# Antibody Fv against a Planctomycetia VapC toxin family PIN domain ribonuclease

Target sequence: MRLLLDTNRYGDVVNRDREVIERLQVATEVWLPLVVLGEIRAGFALGSRRSKNERRLAEFLQFQGVGVLLPDEETARHYAEIAADLRRQGSPIPTNDIWIAAQALQHNLTLDTRDEHFRKVPGLKLWKA

Starting Fv, with heavy chain (HC) and light chain (LC) each numbered sequentially: VH: EVQLQQSGPELVKPGASVKISCKASGYITIFDLINWMKQSPEKSLEWIGEINMNRGTTTDNQKFKAKATLTVDKSSSTAYMQLKSLTSEDSAVYYCARNPIFYWGQGTSVTVSS VL: DIVLTQSPASLAVSLGQRATISCRASESVFKYGKEKLQWYQQKPGQPPKVLIYAASKLDSGVPARFSGSGSGTDFSLNIHPVEEDDIAMYFCQQLVKYPYTFGGGTKLEIK

Predicted structure:
């Protein structure tokens, strides 16, 4: 199982959510999109425990099979198709969520998220309980 | 607070088998994998393979596939490595280590002598 | 298999001077957005201890006189200033591709 996490799911790992942890323990790959990394670190900048939180993130990223996904021109093509489809549906989602979905489609990853916005993206694999 | 406790030293005769244990304690969030390494008397290090503590699935170094068998007892959080058909070339210190290969056991010395 | 070539095999350095150990990989060790290379120190009778991960990041509690550098295929471990406590074997390991191979090791001595 090859997973892509959103910001809230990273939070669930930090908070030791049992179901999320068990899922990650059997995954073969776990990915953070760059925009998710940005959202996580923006949260650190607003809080009082920045250096502890940065160290925890660095340790998480050192596990075998854990990585960060950088967008490229192919990501932008997926972004454009998703954005157009959502506009035709009349169902816009936040811009960062479009980038997350684009990377999930580009790399054929299962998105692990609590956000129901993503159900509106055609062809997107979502983790189901 | 992750700890790995290995079984004690083994002195064995050529042709015998030995089973080394590695008991894991402490919390780890993802990819609960135990890796096994061999260190020869000349200090060279070799990776033998890894086992998933939850699934029991292995990834083996082909060099050691006929020599080493990796297993796990999930209920006791203990990984095992069995070495078979021992020769003097198998005399070494064997280590287990937990992903991300930061937490090493104390090592198990295996001496094969006639 | 990725071959890691460590040099020198043995190094004698005066106290307070710089020691430099090289590790060259037969192919890139870059994956998951990072250099999947670790450096270890091993003293007699002890398991290897991680010094550097991701090629350049100090593990917790490791003195700042240790540093790692390099990318792709060429990596170095630097110790400056060298202290008596640094007498040990040093190894590099790649964690990018199975089997997770090690360098041949470097023995550091004080002259």
């Amino acid at each position: 199982m090859r997973l892509l996490l959103d910001t809230n799911r990273y939070g669930d790992v930090v908070n030791r959510d049992r179901e999320v942890i068990e899922r990650l323990q059997v995954a073969t790959e776990v990915w953070l999109p760059l925009v998710v990394l940005g959202e996580i670190r923006a949260g650190f900048a607003l809080g009082s425990r920045r250096s502890k939180n940065e160290r925890r993130l660095a340790e998480f990223l050192q596990f075998q099979g854990v990585g960060v996904l950088l967008p490229d021109e192919e990501t932008a093509r997926h972004y454009a198709e998703i954005a157009a489809d959502l506009r035709r549906q009349g169902s816009p989602i936040p811009t960062n969520d479009i980038w997350i979905a684009a990377q999930a489609l580009q790399h054929n990853l299962t998105l692990d998220t609590r956000d129901e916005h993503f159900r509106k993206v055609p062809g997107l694999k979502l983790w189901k309980a | 607070e992750v700890q790995l406790q290995q079984s004690g030293p083994e002195l064995v005769k050529p042709g015998a088998s030995v089973k080394i244990s590695c008991k894991a304690s402490g919390y780890i969030t993802i990819f609960d994998l135990i890796n096994w390494m061999k260190q020869s008397p000349e200090k060279s290090l070799e990776w033998i393979g890894e086992i998933n503590m939850n699934r029991g699935t292995t990834t083996d170094n082909q060099k050691f596939k006929a020599k080493a068998t990796l297993t796990v007892d999930k209920s006791s959080s203990t990984a095992y490595m069995q070495l078979k058909s021992l020769t003097s070339e198998d005399s070494a210190v064997y280590y287990c280590a937990r992903n991300p290969i930061f937490y090493w056991g104390q090592g198990t010395s295996v001496t094969v002598s006639s | 298999d990725i071959v890691l070539t460590q040099s020198p095999a043995s190094l004698a350095v005066s106290l307070g001077q710089r020691a430099t150990i090289s590790c060259r990989a037969s192919e890139s060790v870059f994956k998951y957005g990072k250099e999947k290379l670790q450096w270890y120190q091993q003293k007699p009778g002890q398991p290897p201890k991680v010094l550097i991960y991701a090629a350049s990041k100090l593990d917790s509690g490791v003195p700042a006189r240790f540093s790692g550098s390099g990318s792709g295929t060429d990596f170095s471990l630097n110790i400056h200033p060298v202290e008596e406590d640094d007498i040990a074997m040093y190894f590099c390991q790649q964690l990018v591709k199975y089997p997770y191979t090690f360098g041949g090791g470097t023995k550091l001595e004080i002259k």

All structures and effects described here come from a computational model, so they are plausible predictions that have not been measured.

## CDR-H1 and CDR-L3

Design 1 makes the swap HC I30R in the starting Fv. Ile30, in CDR-H1, packs against target Leu24, Phe60 and Phe63. Assuming the binder acquires I30R, the complex is predicted to be less stable.

The model cannot place this variant on the target with confidence. A likely cause is that arginine brings a charge into a hydrophobic patch, where it would shed water without finding a partner. The starting Fv remains the working design.

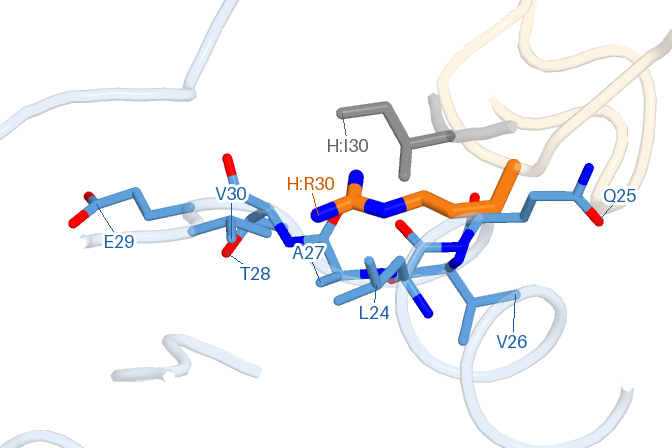
HC I30R laid onto the earlier pose beside target Leu24 through Val30, with the old side chain gray, the new one orange and the target blue. In every panel, a dashed line is a polar contact in that particular model; only those that persist from model to model count as bonds in the text.

Design 2 tries LC L95F in CDR-L3, where Leu95 only grazes target Gln64. For the L95F variant, the modelled interface binds about as well as before.

Phe95 rests against target Gln62, but a ring on a polar, flexible side chain probably adds little. The swap is not kept.

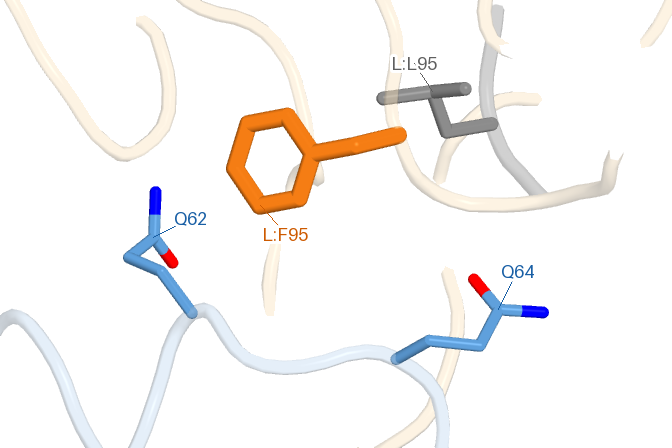
LC L95F with target Gln62 and Gln64.

Design 3 pairs HC I30L with LC Y100N. HC Ile30 sits on the hydrophobic patch, while LC Tyr100, in CDR-L3, just reaches target Gln64. The predicted outcome is no real change in binding.

Leu30 keeps target Phe60 and Phe63 and trades Leu24 for Val13, and Asn100 has no stable contact. HC Pro100 also picks up target Glu59, and HC Phe102 picks up target Arg55. The patch seems to accept another aliphatic side chain, and the LC tyrosine appears to contribute little. Neither swap is retained.

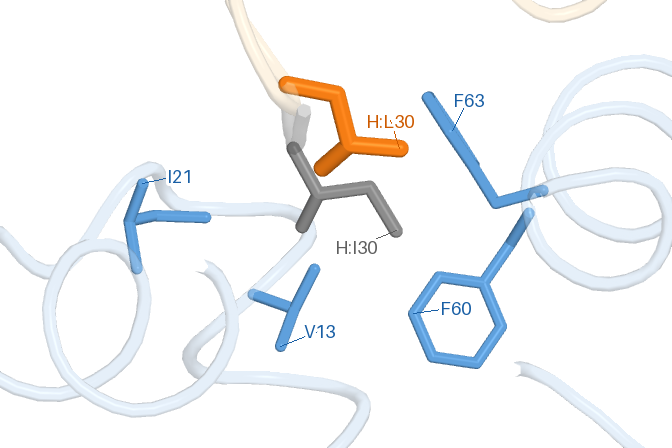
HC I30L, with the old binder laid onto the new pose, among target Val13, Ile21, Phe60 and Phe63.

## CDR-H3 and the surrounding loops

Design 4 introduces HC I101M in CDR-H3, where Ile101 has no lasting contact with the target. The predicted change in binding for I101M is an increase.

Met101 makes no lasting contact in this model either, so the contacts do not explain the gain. Replacing a β-branched side chain with a flexible one may help the loop settle. I101M enters the working design.

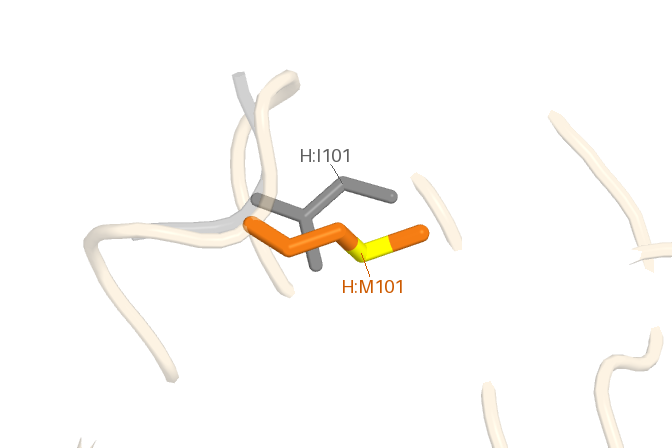
HC I101M, with the old binder laid onto the new pose and no target residue near enough to draw.

Design 5 examines HC T29E with LC K97S. Thr29, in CDR-H1, lies against target Phe63, and Lys97, in CDR-L3, brushes target Gln64. Predicted binding is essentially unaffected.

Glu29 loses the contact, while Ser97 still brushes Gln64. Elsewhere, HC Phe31 gains target Phe60, LC Tyr32 forms a backbone-to-backbone hydrogen bond with target Val68, and HC Tyr27 leaves target Arg56. These shifts may roughly cancel. The working design is unchanged.

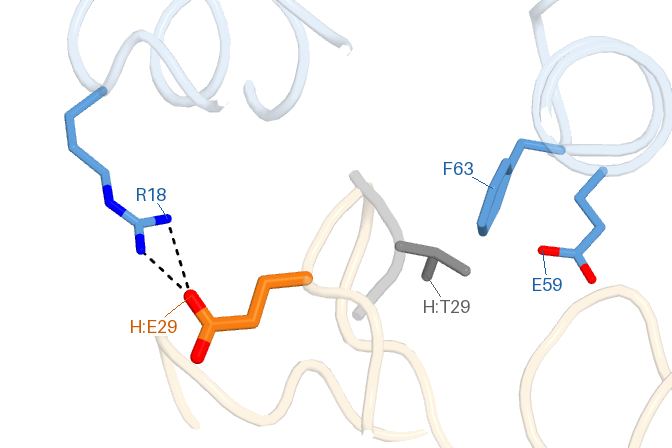
HC T29E with target Arg18, Glu59 and Phe63.

Design 6 makes HC N54D in CDR-H2, where Asn54 lightly touches target Gln25. Put simply, N54D is expected to make the binder stick more tightly.

Asp54 lies at the edge of both Gln25 and target Arg16, so its negative charge may be attracted to the arginine, although no salt bridge appears. LC Gln38 gains a hydrogen bond to target Gln62, and the new HC Phe31 and LC Tyr32 contacts of design 5 recur. CDR-H1 gives up some packing on target Ile21, Phe63 and Val66. N54D is carried forward.

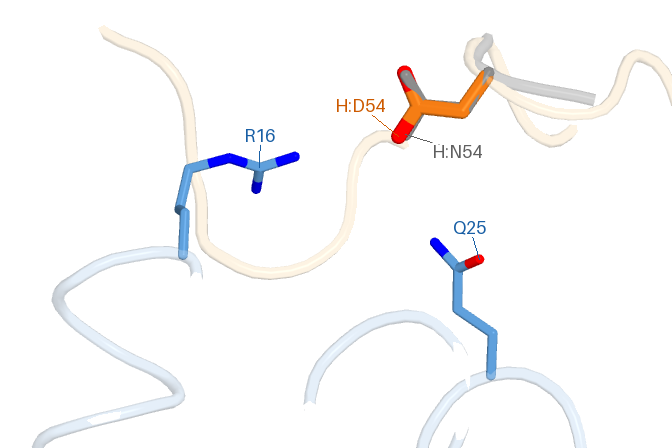
HC N54D with target Arg16 and Gln25.

## The polar edges of the interface

Design 7 combines LC Q38L and LC Y100F. Gln38, in CDR-L1, hydrogen-bonds to target Gln62, and Tyr100 skims target Gln64. With both swaps, the complex is predicted to be about as stable as before.

Leu38 cannot make the hydrogen bond and hardly meets Gln62, while Phe100 packs on Gln64. LC Lys36 moves its hydrogen bond from the backbone of target Gln62 to that of Val66. Added packing may offset the lost polar contact, or both may matter little. The pair is set aside.

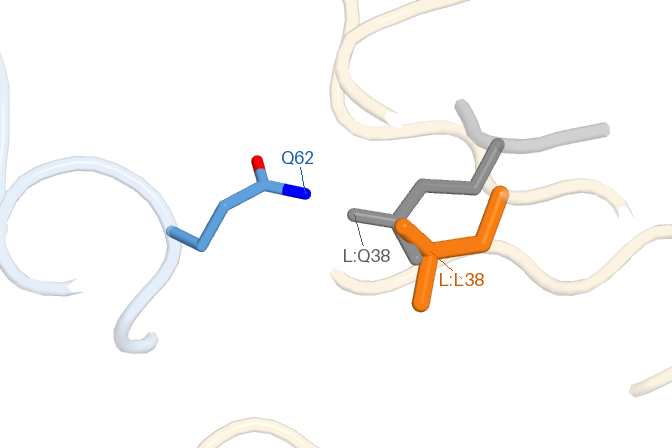
LC Q38L with target Gln62.

Design 8 tests HC Y27L in CDR-H1, where Tyr27 now hydrogen-bonds to target Arg56. For the Y27L variant, the computed interface binds much as it did.

Leu27 has no steady contact, while HC Tyr103 comes to rest on target Glu59. The Tyr27 hydrogen bond looks dispensable at this stage, perhaps because water can replace it. The working design keeps the tyrosine.

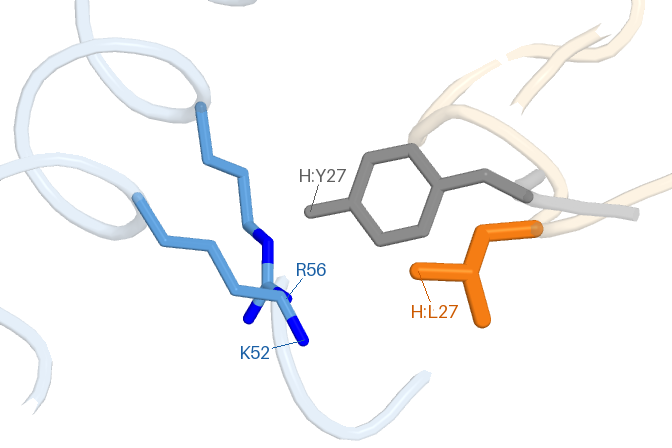
HC Y27L with target Lys52 and Arg56.

Design 9 joins HC T29P to LC L95T. The backbone of Thr29 hydrogen-bonds to target Arg16, and Leu95 grazes target Gln62 and Gln64. The predicted outcome is a gain in binding.

Both new residues keep those contacts, and the differences lie nearby. HC Ile28 adds a backbone hydrogen bond to Arg16, HC Tyr27 packs on target Glu59, and HC Met101 reaches Gln62. HC Phe102 and Tyr103 release Glu59, and LC Tyr53 leaves target Ala58. Proline may hold CDR-H1 in a useful shape, and threonine may suit the polar glutamines, but their effects cannot be separated. Both join the working design.

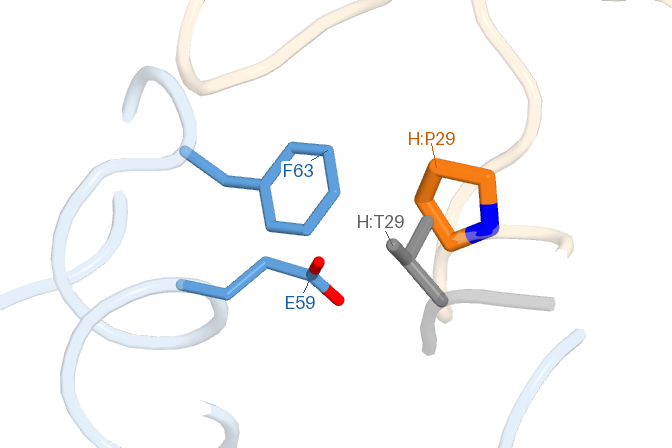
HC T29P with target Glu59 and Phe63.

Design 10 makes HC Y27T and HC R55Y. Tyr27 now packs on target Glu59 and hydrogen-bonds to it, while HC Arg55, in CDR-H2, just touches target Gln25 and Val26. The modelled change in binding is a decrease.

Thr27 makes no stable contact, and Tyr55 only skims target Glu22. Target Arg55 gains packing from HC Tyr103 and a salt bridge with LC Asp59, apparently too little to compensate. Losing the Glu59 contact or the positive charge near Glu22 could be responsible. Design 8 tolerated the loss of Tyr27, but that was before it engaged Glu59. Both swaps are dropped.

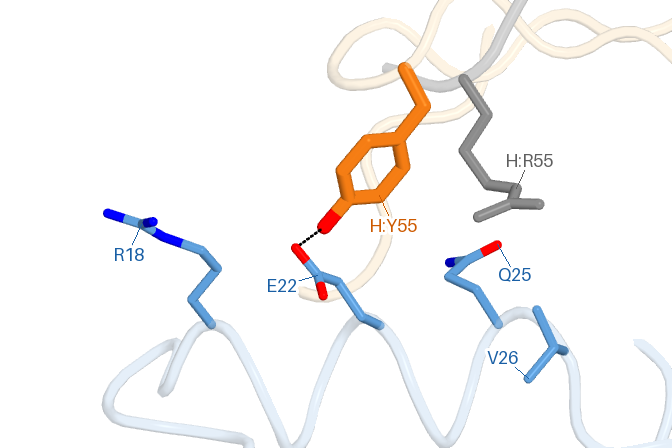
HC R55Y with target Arg18, Glu22, Gln25 and Val26.

## CDR-L1 and CDR-H1

Design 11 examines HC I30V, LC G33N and LC K36R. Ile30 now packs on target Val13 and Phe60. In CDR-L1, Gly33 grazes target Val68 and Lys36 hydrogen-bonds to the backbone of target Gln62. Predicted binding is enhanced by the trio.

Val30 packs on target Val13 and Ile21, and Asn33 reaches target Leu70. Arg36 hydrogen-bonds to the backbone of target Leu61, Gln62, Phe63 and Val66, where a helix ends and turns into a strand. Its broad guanidinium group suits the exposed carbonyls of such a turn, which is a plausible source of the gain, though no swap is tested alone.

LC Tyr32 also gains target Glu29, and LC Asp59 forms a salt bridge with target Arg55. LC Lys34 loses its bond to Val66 but packs on Leu61. All three swaps are kept.

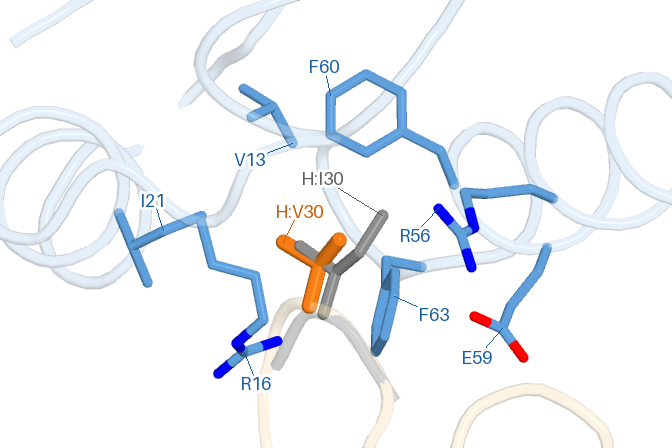
HC I30V with target Val13, Arg16, Ile21, Arg56, Glu59, Phe60 and Phe63.

Design 12 brings in HC I28D, HC L33F and LC Y98E. In CDR-H1, Ile28 now only brushes target Arg16, and Leu33 packs on target Phe63. Tyr98, in CDR-L3, both packs on and hydrogen-bonds to target Gln64. Put simply, these swaps are predicted to make the binder stick less tightly.

Asp28 gains a salt bridge, packing and a backbone hydrogen bond with Arg16, and Phe33 stays on Phe63. Glu98, however, scarcely reaches Gln64. HC Met101 loses target Glu59 and Gln62, and LC Lys34 loses its packing on target Leu61, while HC Val30 and Phe102 gain some packing. An exposed salt bridge may be worth less than the lost tyrosine contact, or the larger Phe33 may shift the loops. None of the three is retained.

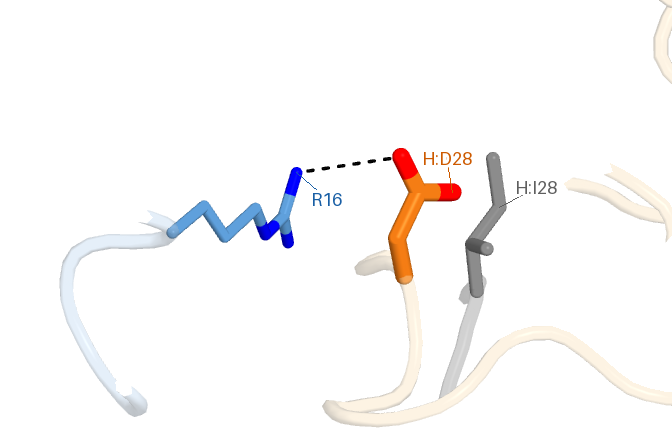
HC I28D with target Arg16.

Design 13 pairs LC Y32F with LC K34R, both in CDR-L1. Tyr32 lies on target Glu29, Trp31 and Gly65, and Lys34 packs on target Leu61 and hydrogen-bonds to its backbone. Assuming the binder acquires both, the modelled complex is about as stable as before.

Phe32 keeps the ring's contacts and adds target Val66, whereas Arg34 keeps the packing but not the hydrogen bond. The heavy chain gains packing on target Arg16, Phe60 and Phe63. HC Met101 leaves target Glu59 and Gln62, and LC Arg36 loses its bond to Gln62. Gains and losses probably balance, and the working design stays as it is.

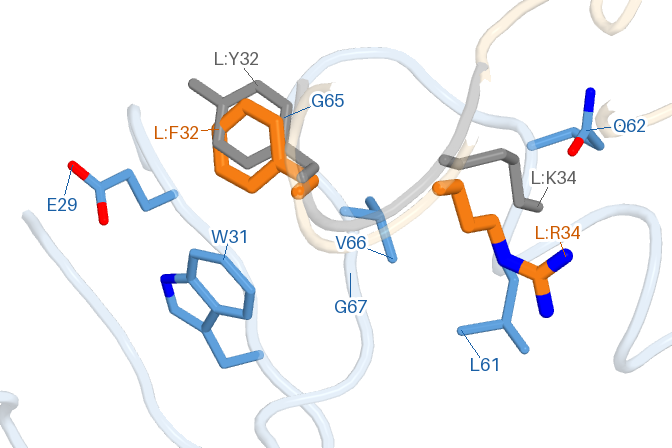
LC Y32F and K34R with target Glu29, Trp31, Leu61, Gln62, Gly65, Val66 and Gly67.

Design 14 pairs LC Y32F with LC V96A. Tyr32 has the contacts just described, and the backbone of Val96, in CDR-L3, hydrogen-bonds to target Gln64. For this variant, the interface is predicted to bind better.

Phe32 again adds target Val66, and HC Val30 gains target Phe63. Ala96 only grazes Gln64, and LC Tyr98 loses its hydrogen bond to that residue while still packing on it. Phenylalanine may suit the largely nonpolar surface by target Trp31, with K34R masking the benefit in design 13, but the smaller Ala96 could equally be responsible. Both swaps are kept.

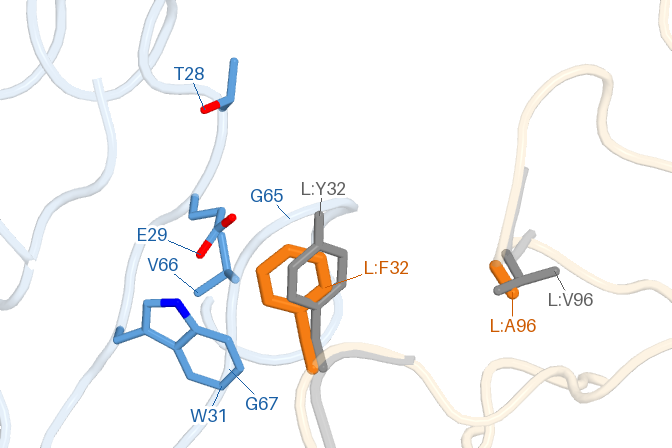
LC Y32F, from the variant that also carries V96A, with target Thr28, Glu29, Trp31, Gly65, Val66 and Gly67.

## The whole interface

Design 14 is the best overall, with a confidently modelled interface and far better predicted binding than the starting Fv. It carries HC T29P, I30V, N54D and I101M, and LC Y32F, G33N, K36R, L95T and V96A.

Its sequence is: VH: EVQLQQSGPELVKPGASVKISCKASGYIPVFDLINWMKQSPEKSLEWIGEINMDRGTTTDNQKFKAKATLTVDKSSSTAYMQLKSLTSEDSAVYYCARNPMFYWGQGTSVTVSS VL: DIVLTQSPASLAVSLGQRATISCRASESVFKFNKERLQWYQQKPGQPPKVLIYAASKLDSGVPARFSGSGSGTDFSLNIHPVEEDDIAMYFCQQTAKYPYTFGGGTKLEIK

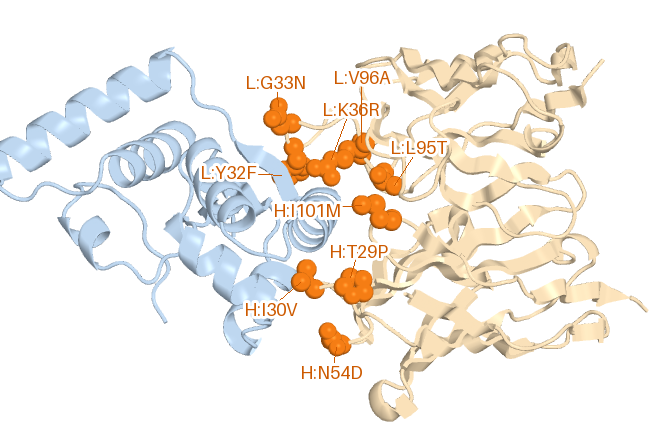
The whole final complex, with the target pale blue, the binder pale orange and side chains that differ from the start shown as orange spheres.

## What this target wants from a binder

The predictions favor hydrophobic cover for target Phe63 and its neighbors Val13, Leu24 and Phe60. This comes from a modest aliphatic residue at HC 30, together with HC Phe31 and Leu33. HC Pro100 and Met101 extend the packing along the target helix at Glu59 and Gln62.

On the light chain, they favor an aromatic ring at LC 32 against target Trp31 and Gly65, and hydrogen-bond donors facing the target backbone between Leu61 and Val68. LC Asn33, Lys34 and Arg36 fill that role. Around the edge, the best model has HC Pro29 near target Arg16, HC Asp54 bonded to target Gln25, and LC Asp59 paired with target Arg55.

The clearest thing to avoid is arginine, and probably any charge, at HC 30. The predictions also favor keeping HC Tyr27, HC Arg55 and LC Tyr98, although the losses in predicted binding at those positions come from combined swaps. An added contact, even a salt bridge, does not by itself ensure a predicted gain.